Shaping an antibody Fv against a DUF1450 protein

The target is a small DUF1450 domain-containing protein from Eubacteriales, and the sequence shown may be one domain of it. The site is made mostly of cysteine-bearing loops, bordered by strands and a helix.

Target sequence: MSKSIRVCPFCSNVDIDKLKRIIGEENVNTGCVSACRKDKTQFFGRINGSYVMTKTEEEFFDECK

The starting binder is an antibody Fv with heavy and light variable domains: VH: EVKLQESGGGLVQPGGSMKLSCVASGFTSDDYAMSWVRQSPEKGLEWVAEIGPKLDGSATHYAESVKGKFIISRDDSKSRLYLQMNSLRAEDTGIYYCVLVDLGNPVKFYWGQGTSVTVSS VL: DIQLTQSPAFMAASPGEKVTITCSVSSSINKNYLHWYQQKSETSPKPWIYGASKLASGVPVRFSGSGSGTSYSLTISSMEAEDAATYYCQQHSAGSSTFGGGTKLEIK

Computed backbone of the complex, before any changes:
Amino acid sequence: MSKSIRVCPFCSNVDIDKLKRIIGEENVNTGCVSACRKDKTQFFGRINGSYVMTKTEEEFFDECK
Amino acid sequence: EVKLQESGGGLVQPGGSMKLSCVASGFTSDDYAMSWVRQSPEKGLEWVAEIGPKLDGSATHYAESVKGKFIISRDDSKSRLYLQMNSLRAEDTGIYYCVLVDLGNPVKFYWGQGTSVTVSS
Amino acid sequence: DIQLTQSPAFMAASPGEKVTITCSVSSSINKNYLHWYQQKSETSPKPWIYGASKLASGVPVRFSGSGSGTSYSLTISSMEAEDAATYYCQQHSAGSSTFGGGTKLEIK
Repeated sequence: MSKSIRVCPFCSNVDIDKLKRIIGEENVNTGCVSACRKDKTQFFGRINGSYVMTKTEEEFFDECK
Repeated sequence: EVKLQESGGGLVQPGGSMKLSCVASGFTSDDYAMSWVRQSPEKGLEWVAEIGPKLDGSATHYAESVKGKFIISRDDSKSRLYLQMNSLRAEDTGIYYCVLVDLGNPVKFYWGQGTSVTVSS
Repeated sequence: DIQLTQSPAFMAASPGEKVTITCSVSSSINKNYLHWYQQKSETSPKPWIYGASKLASGVPVRFSGSGSGTSYSLTISSMEAEDAATYYCQQHSAGSSTFGGGTKLEIK
């Protein structure tokens, strides 16, 4: 069962094109994740609606798999 | 077609105040940020202030050079953006642009034509 | 406090020449936050390249962008007279933005 991923192109700090290549374009949605005030040195988004924040981009990608 | 129109610029003396306005039209999403960017020969392009999307509680952010002097606000019911500028100095002289940030992939920016602000005695 | 340094500040190119303009960033950023603008005299800056490499609508395919981390570039494969303008790089994420100082490109 695939996960539904939402990341913000303006704040999530995630390489969205790379994420789409890893988990499929149909599984990635972009827009506000209600997190513009979060620490921008980390990587974050919503995975099946739940907020997820990781210290590295690779950890974030692993959470989306 | 997205269109942005700034207004409210002009000549003002040092220490004075001025309020800029921007009207956005042709945009159908509620999920956007808006900002002010100014340009002068001395400093080039300089981001001034930004107000976040409604979904993020319209969080405000300011460049250090204007913090405490400028107040950004938005009225979503009228698709308007404002910049209240206080305690103006010669360094605040420039063309002020309204910018709409569309949170798509890629993010897209829509710029107005700018309104001129001159701070001079 | 992210600083962007563009190089060169000024250049001229003959029609048909390849042009490369660089933008160095003081610390590594996500390439999704790196953008390029074209500005001609008496007009507002026009978005030109988004996210380091994605051309804005209507931008001729002779333009390209590349880079990641701290080093980014804008390339014109074959200079045309209409490409004479000032080009700016910008990093811009929620609540954070810095512009480069610009590169003025003239036609010989």

Numbering runs sequentially along each chain, without an antibody numbering scheme, and binder residues are labelled heavy or light. No binder here has been made or tested, so all structures and binding effects are predictions.

At the start, target F10 lies between the chains, among heavy A33, E50, V101 and L103 and light Y33, H92 and A94. Heavy CDR-H2 covers the target loop from C32 to R37, while light CDR-L1 hydrogen bonds to the backbone of target N13 and V14. Each variant is compared with the working design, the best one so far.

The binder bearing light N30->T + light S93->F is predicted to engage the target less tightly than the starting design. Light N30 bonds to the backbone of target N13 and V14, and light S93 only grazes target F10. The variant cannot be placed reliably, so its new contacts are unknown and neither substitution can be singled out. The starting design stays.

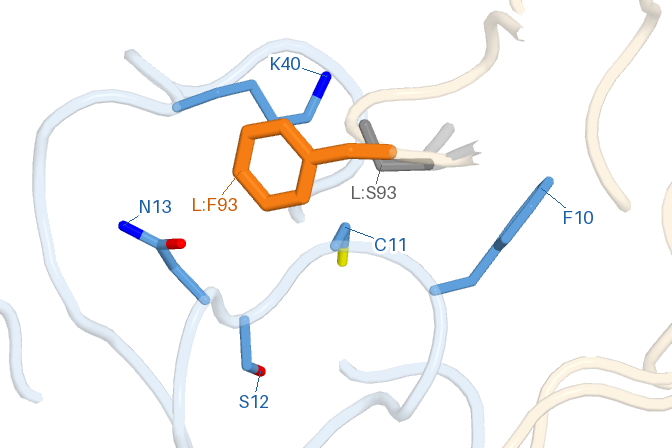
Light S93->F overlaid on the earlier pose near target F10, N13 and K40, with the old side chain gray, the new one orange and target residues blue. Here and below, any dashes link polar atoms that lie close in one sampled model; the text counts only contacts that most of the models share.

The heavy A59->P + heavy V101->S variant is expected to be less able to bind. Heavy A59 rests against target R37, and heavy V101 against target F10. Proline restricts the backbone, and serine offers a phenyl ring less nonpolar surface than valine. Either could matter, but no dependable pose shows which, and both are dropped.

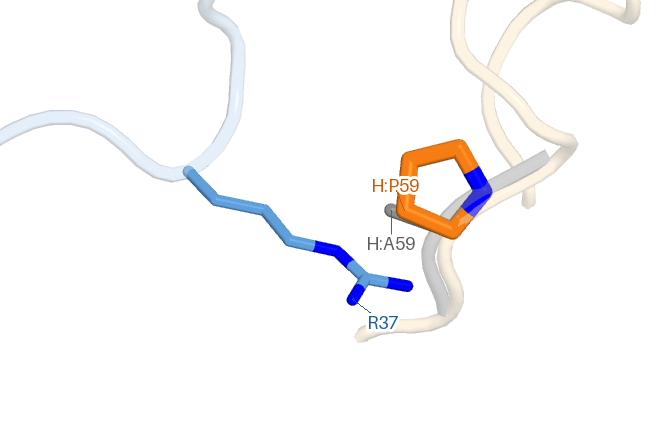
Heavy A59->P overlaid on the earlier pose beside target R37.

For light Y33->S + light S93->F, the computation gives weaker binding. Light Y33 lies against target F10 and C11 and bonds to the backbone of target N13. Serine is probably too short to do both jobs, though the pose is uncertain and the bulky phenylalanine at light 93 may share the blame. Neither is kept.

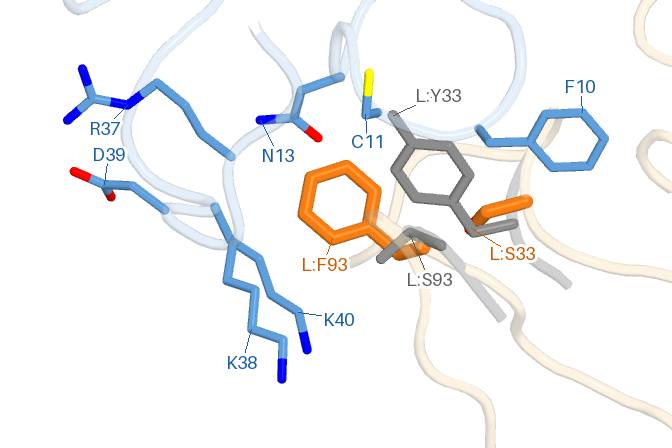
Light Y33->S + light S93->F near target F10, C11, N13 and K40.

With heavy A33->R + heavy L55->E + light N30->T, the binder is predicted to hold the target more tightly. Heavy R33 still contacts target F10, and heavy E55 still contacts target C32, although the backbone bond to target S34 goes. Both new residues are charged, but their carbon stems can serve as packing surface. Light T30 keeps the bond to the target V14 backbone and now leans on target N13 instead of bonding to it.

Nearby, heavy V107 and F109 meet target F10 as heavy E50 leaves it, and light K31 forms a salt bridge with target D17. These shifts may explain the gain, which belongs to the three substitutions together. All three enter the working design.

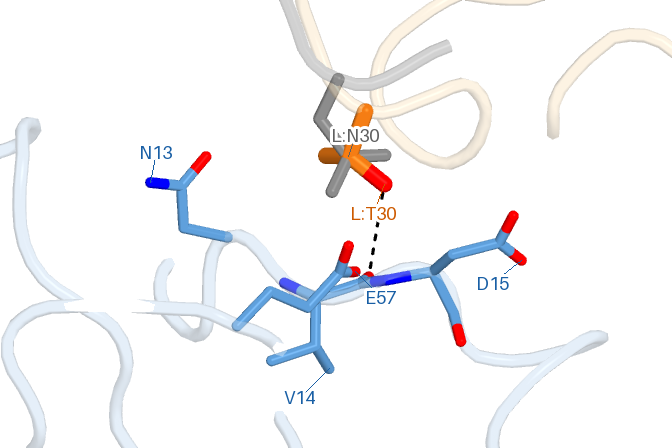
Light N30->T beside target N13, V14 and D15.

The heavy L103->Y + heavy N105->D variant is expected to bind far better. Both positions are in CDR-H3. In the working design heavy L103 touches only target F10, whereas tyrosine spreads across target C8, P9, F10, G31 and C32. Its broad ring seems well suited to bridging the target's two loops. Heavy D105 keeps the asparagine's contact with target T30 and adds a salt bridge to target K20.

Heavy D31 loses its hold on target R6, G31 and C32, yet the pair more than compensates. Their separate shares are unknown, and both are carried forward.

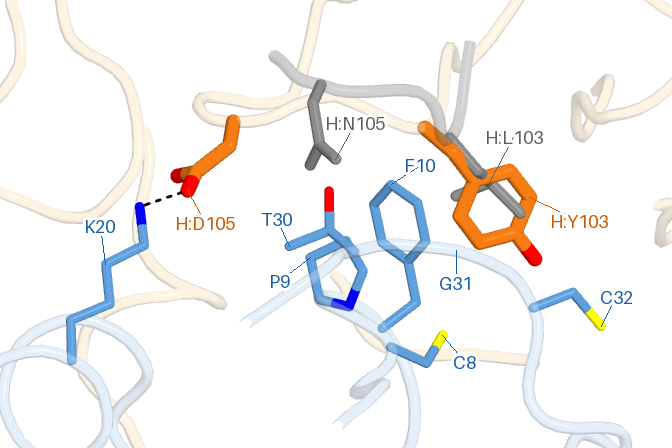
Heavy L103->Y + heavy N105->D with target C8, P9, F10, K20, T30, G31 and C32.

Much weaker binding is computed for heavy E55->G + heavy D105->N + light S93->F. Heavy G55 gains a backbone bond to target S34 but has no side chain to cover target C32. Neutral heavy N105 gives up the salt bridge to target K20 and barely reaches its neighbors. Light F93 finds target C11, K38 and K40, while heavy A59 parts from target R37, light A94 from target C36, and light T30 loses its bond to target V14. The new aromatic contacts seem a poor exchange, and the working design stands.

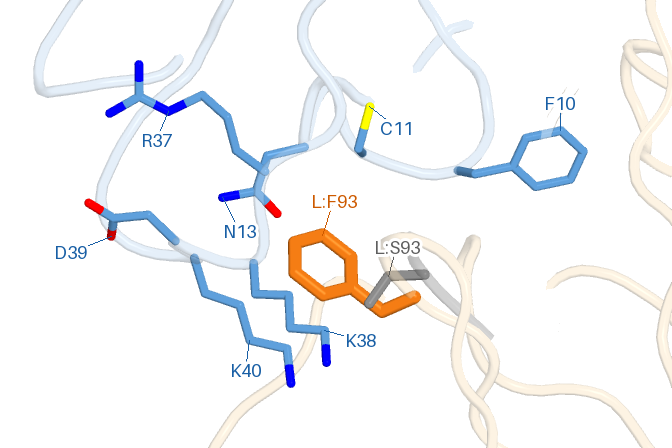
Light S93->F near target C11, K38 and K40.

The binder carrying light A94->I alone is predicted to engage the target far less tightly. Light A94, in CDR-L3, makes a backbone-to-backbone hydrogen bond with target F10 and nestles against target F10 and C36. Isoleucine keeps all of this, reaches target C11 and bonds through its backbone to target K40.

Across the interface, however, heavy E55, D56 and A59 lose contact with target C32, S34 and R37 respectively, with heavy D56 shifting onto target C32. The likely reading is that a larger side chain here disturbs the overall fit even as it adds local contacts. Alanine stays.

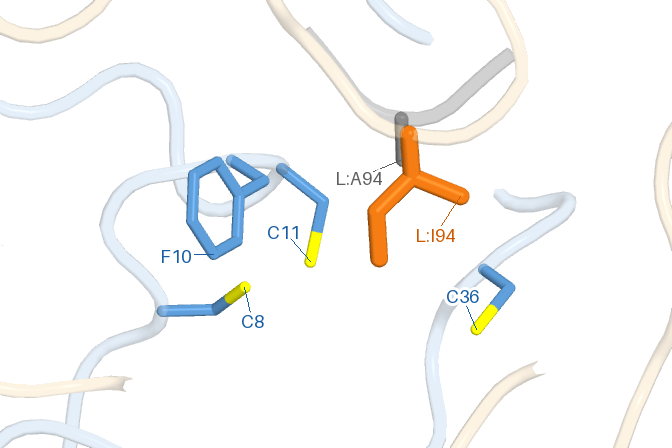
Light A94->I among target C8, F10, C11 and C36.

The light S93->T + light S96->T variant is expected to be less able to bind. Light 93 remains marginal, now brushing target N13 and K40 instead of F10. Light 96 trades packing against target K40 for a hydrogen bond to target R37. Heavy H61 also reaches target R37, but heavy V107 leaves target F10, and light T30 moves its backbone bond from target V14 to N13. The added methyl groups may nudge the complex out of its better seating, so both serines remain.

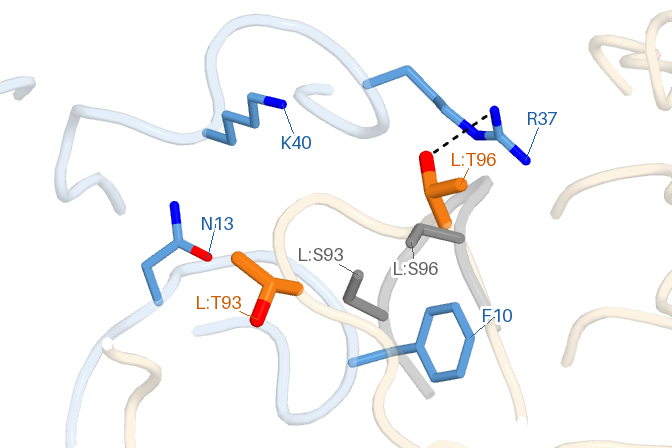
Light S93->T + light S96->T with target F10, N13, R37 and K40.

The prediction for heavy D105->N + light T30->N, which restores two starting residues, is much weaker binding. Heavy N105 turns to target I16 and hydrogen bonds to target D17, abandoning target K20. Light N30 bonds to the backbone of target N13 instead of V14, and light K31 loses its salt bridge to target D17. Both variants that remove the heavy D105 charge fare badly, suggesting that its pairing with target K20 matters, though neither isolates it. The working design is unchanged.

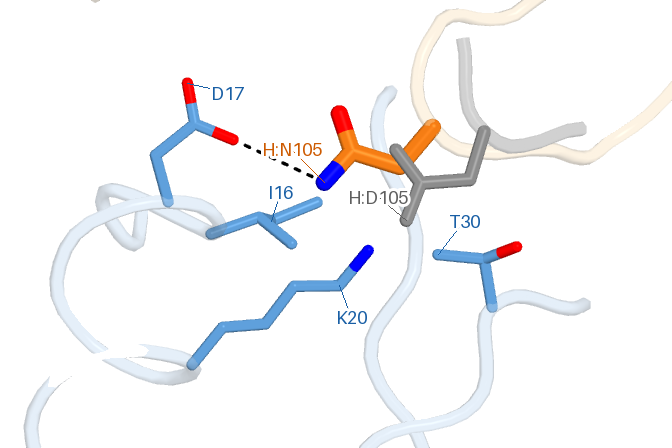
Heavy D105->N near target I16, D17, K20 and T30.

With light N32->D + light A94->I, the binder is predicted to grip far less tightly. Light N32 bonds to the target V14 backbone and touches target I16. Aspartate shifts the bond to the target I16 backbone and puts a negative charge near target D15, where repulsion is plausible. Light I94 again adds target C11, and heavy D56 again leaves target S34. Since the isoleucine is costly by itself, the aspartate's own effect is unclear. Neither is kept.

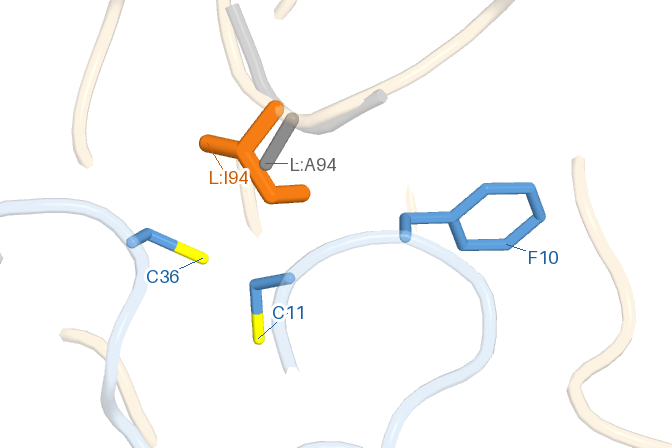
Light A94->I against target F10, C11 and C36.

The light T30->I + light A94->M variant is also expected to bind far more weakly. Light I30 touches target N13 and V14 but lacks threonine's hydroxyl, and the hydrogen bond to the V14 backbone disappears. Light M94 retains the backbone bond with target F10, but its side chain moves from target F10 and C36 to C11 and K40. This agrees with light 94 having little room to spare, and both substitutions are discarded.

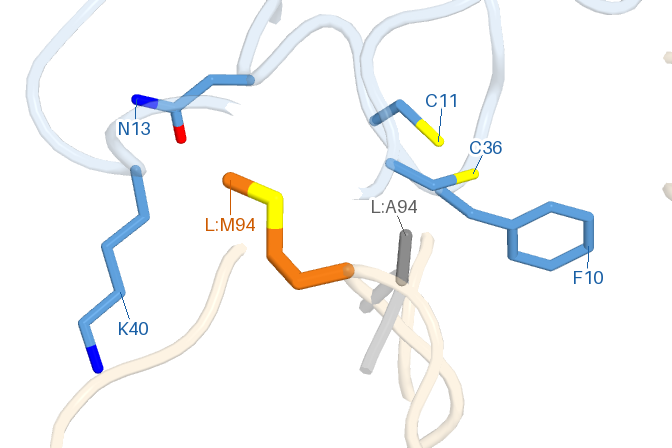
Light A94->M with target F10, C11, C36 and K40.

Computed binding is much weaker for light Y33->W + light S96->R. In the working design, light Y33 covers target P9 and F10 and bonds to the target N13 backbone, while light S96 touches target K40. Tryptophan is larger and lacks the hydroxyl, and arginine would bring positive charge toward a target lysine. With no trustworthy pose, these remain guesses, and the working design stays.

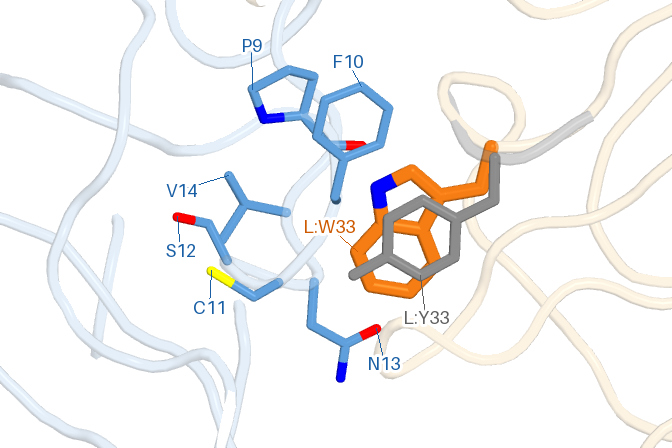
Light Y33->W overlaid on the earlier pose near target P9, F10 and N13.

The binder bearing light T30->P + light G95->L is predicted to engage the target much less tightly. Light P30 still touches target N13 but cannot donate a hydrogen bond to target V14. Light G95 hardly meets target K40, whereas leucine reaches target R37, which heavy A59 then no longer contacts. Lost bonding or altered loop shape could be responsible, and neither substitution is retained.

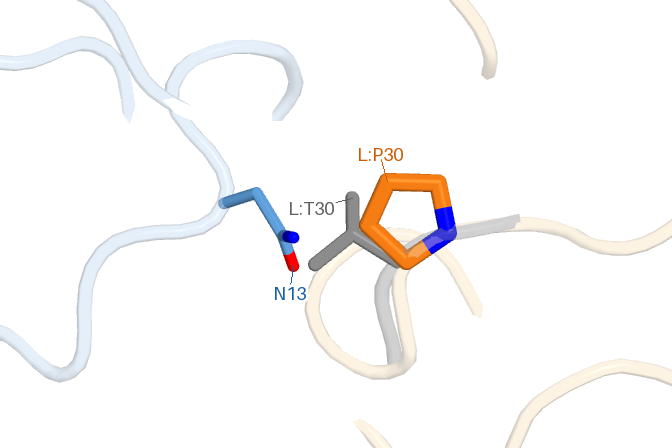
Light T30->P beside target N13, with the old binder overlaid on the new pose.

The heavy D56->S variant is expected to be about as able to bind as the working design. Heavy D56 rests on target S34 and C36 and bonds to the C36 backbone, while serine only skims target C32 and C36. Those aspartate contacts apparently contribute little net binding, perhaps because burying a charge offsets their benefit. With no gain, the aspartate stays.

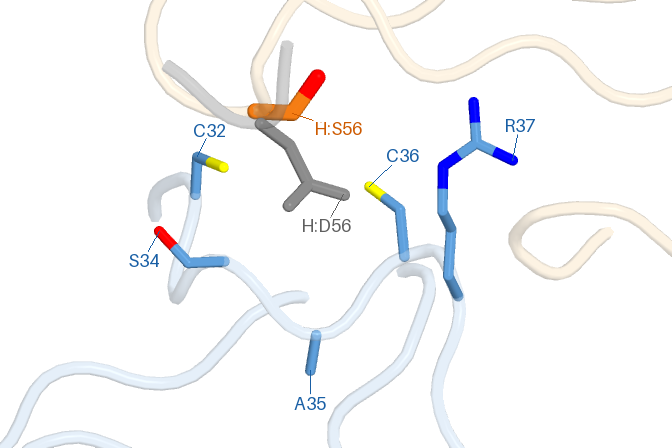
Heavy D56->S beside target C32, S34, C36 and R37.

For heavy G104->E, the computation gives tighter binding. Glycine and glutamate alike scarcely touch target P9 and T30, so direct contacts do not explain the gain. Around them, heavy Y103 gains a backbone hydrogen bond to target T30, light Y33 bonds to the target F10 backbone, and heavy D31 regains target R6, while heavy D105 leaves target T30. Replacing flexible glycine may settle CDR-H3 into a more favorable shape. The substitution is kept.

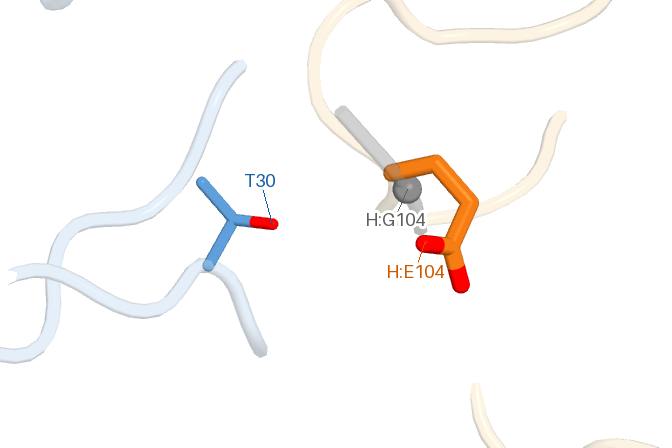
Heavy G104->E near target T30.

The best design overall carries heavy A33->R + heavy L55->E + heavy L103->Y + heavy G104->E + heavy N105->D + light N30->T. It is predicted to bind far better than the start, with a confidently modelled interface.

Final sequence: VH: EVKLQESGGGLVQPGGSMKLSCVASGFTSDDYRMSWVRQSPEKGLEWVAEIGPKEDGSATHYAESVKGKFIISRDDSKSRLYLQMNSLRAEDTGIYYCVLVDYEDPVKFYWGQGTSVTVSS VL: DIQLTQSPAFMAASPGEKVTITCSVSSSITKNYLHWYQQKSETSPKPWIYGASKLASGVPVRFSGSGSGTSYSLTISSMEAEDAATYYCQQHSAGSSTFGGGTKLEIK

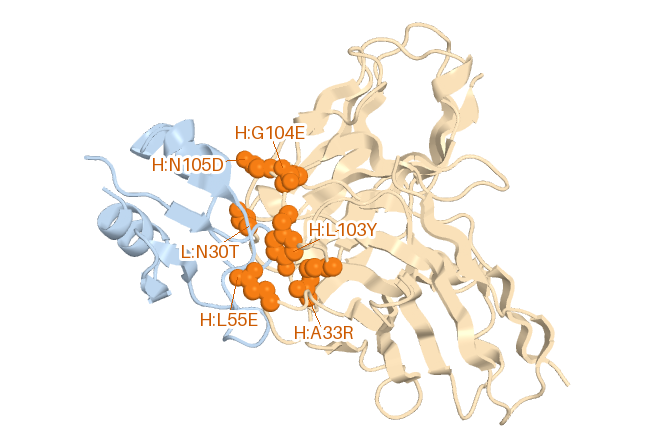
The final complex, with the target pale blue, the binder pale orange and the side chains that differ from the start as orange spheres.

The predictions favor a binder that encloses target F10 with heavy R33, V101 and V107 and light Y33, H92 and A94, and lays a broad aromatic ring at heavy 103 across the two target loops. They favor complementary charges along the target helix, with heavy D105 facing K20 and light K31 and K54 facing D17, although heavy D105 also sits near that like-charged aspartate. Small hydrogen-bonding side chains at light 30 and 32 suit the backbone around target V14. Glutamate is preferred to glycine at heavy 104, while heavy 56 accepts aspartate or serine.

The clearest thing to avoid is extra bulk at light 94. Variants that enlarge light 93, 95 or 96, replace light Y33, make light 30 nonpolar, put an acid at light 32 or neutralize heavy 105 are also disfavored, though each of those changes is seen only in combination.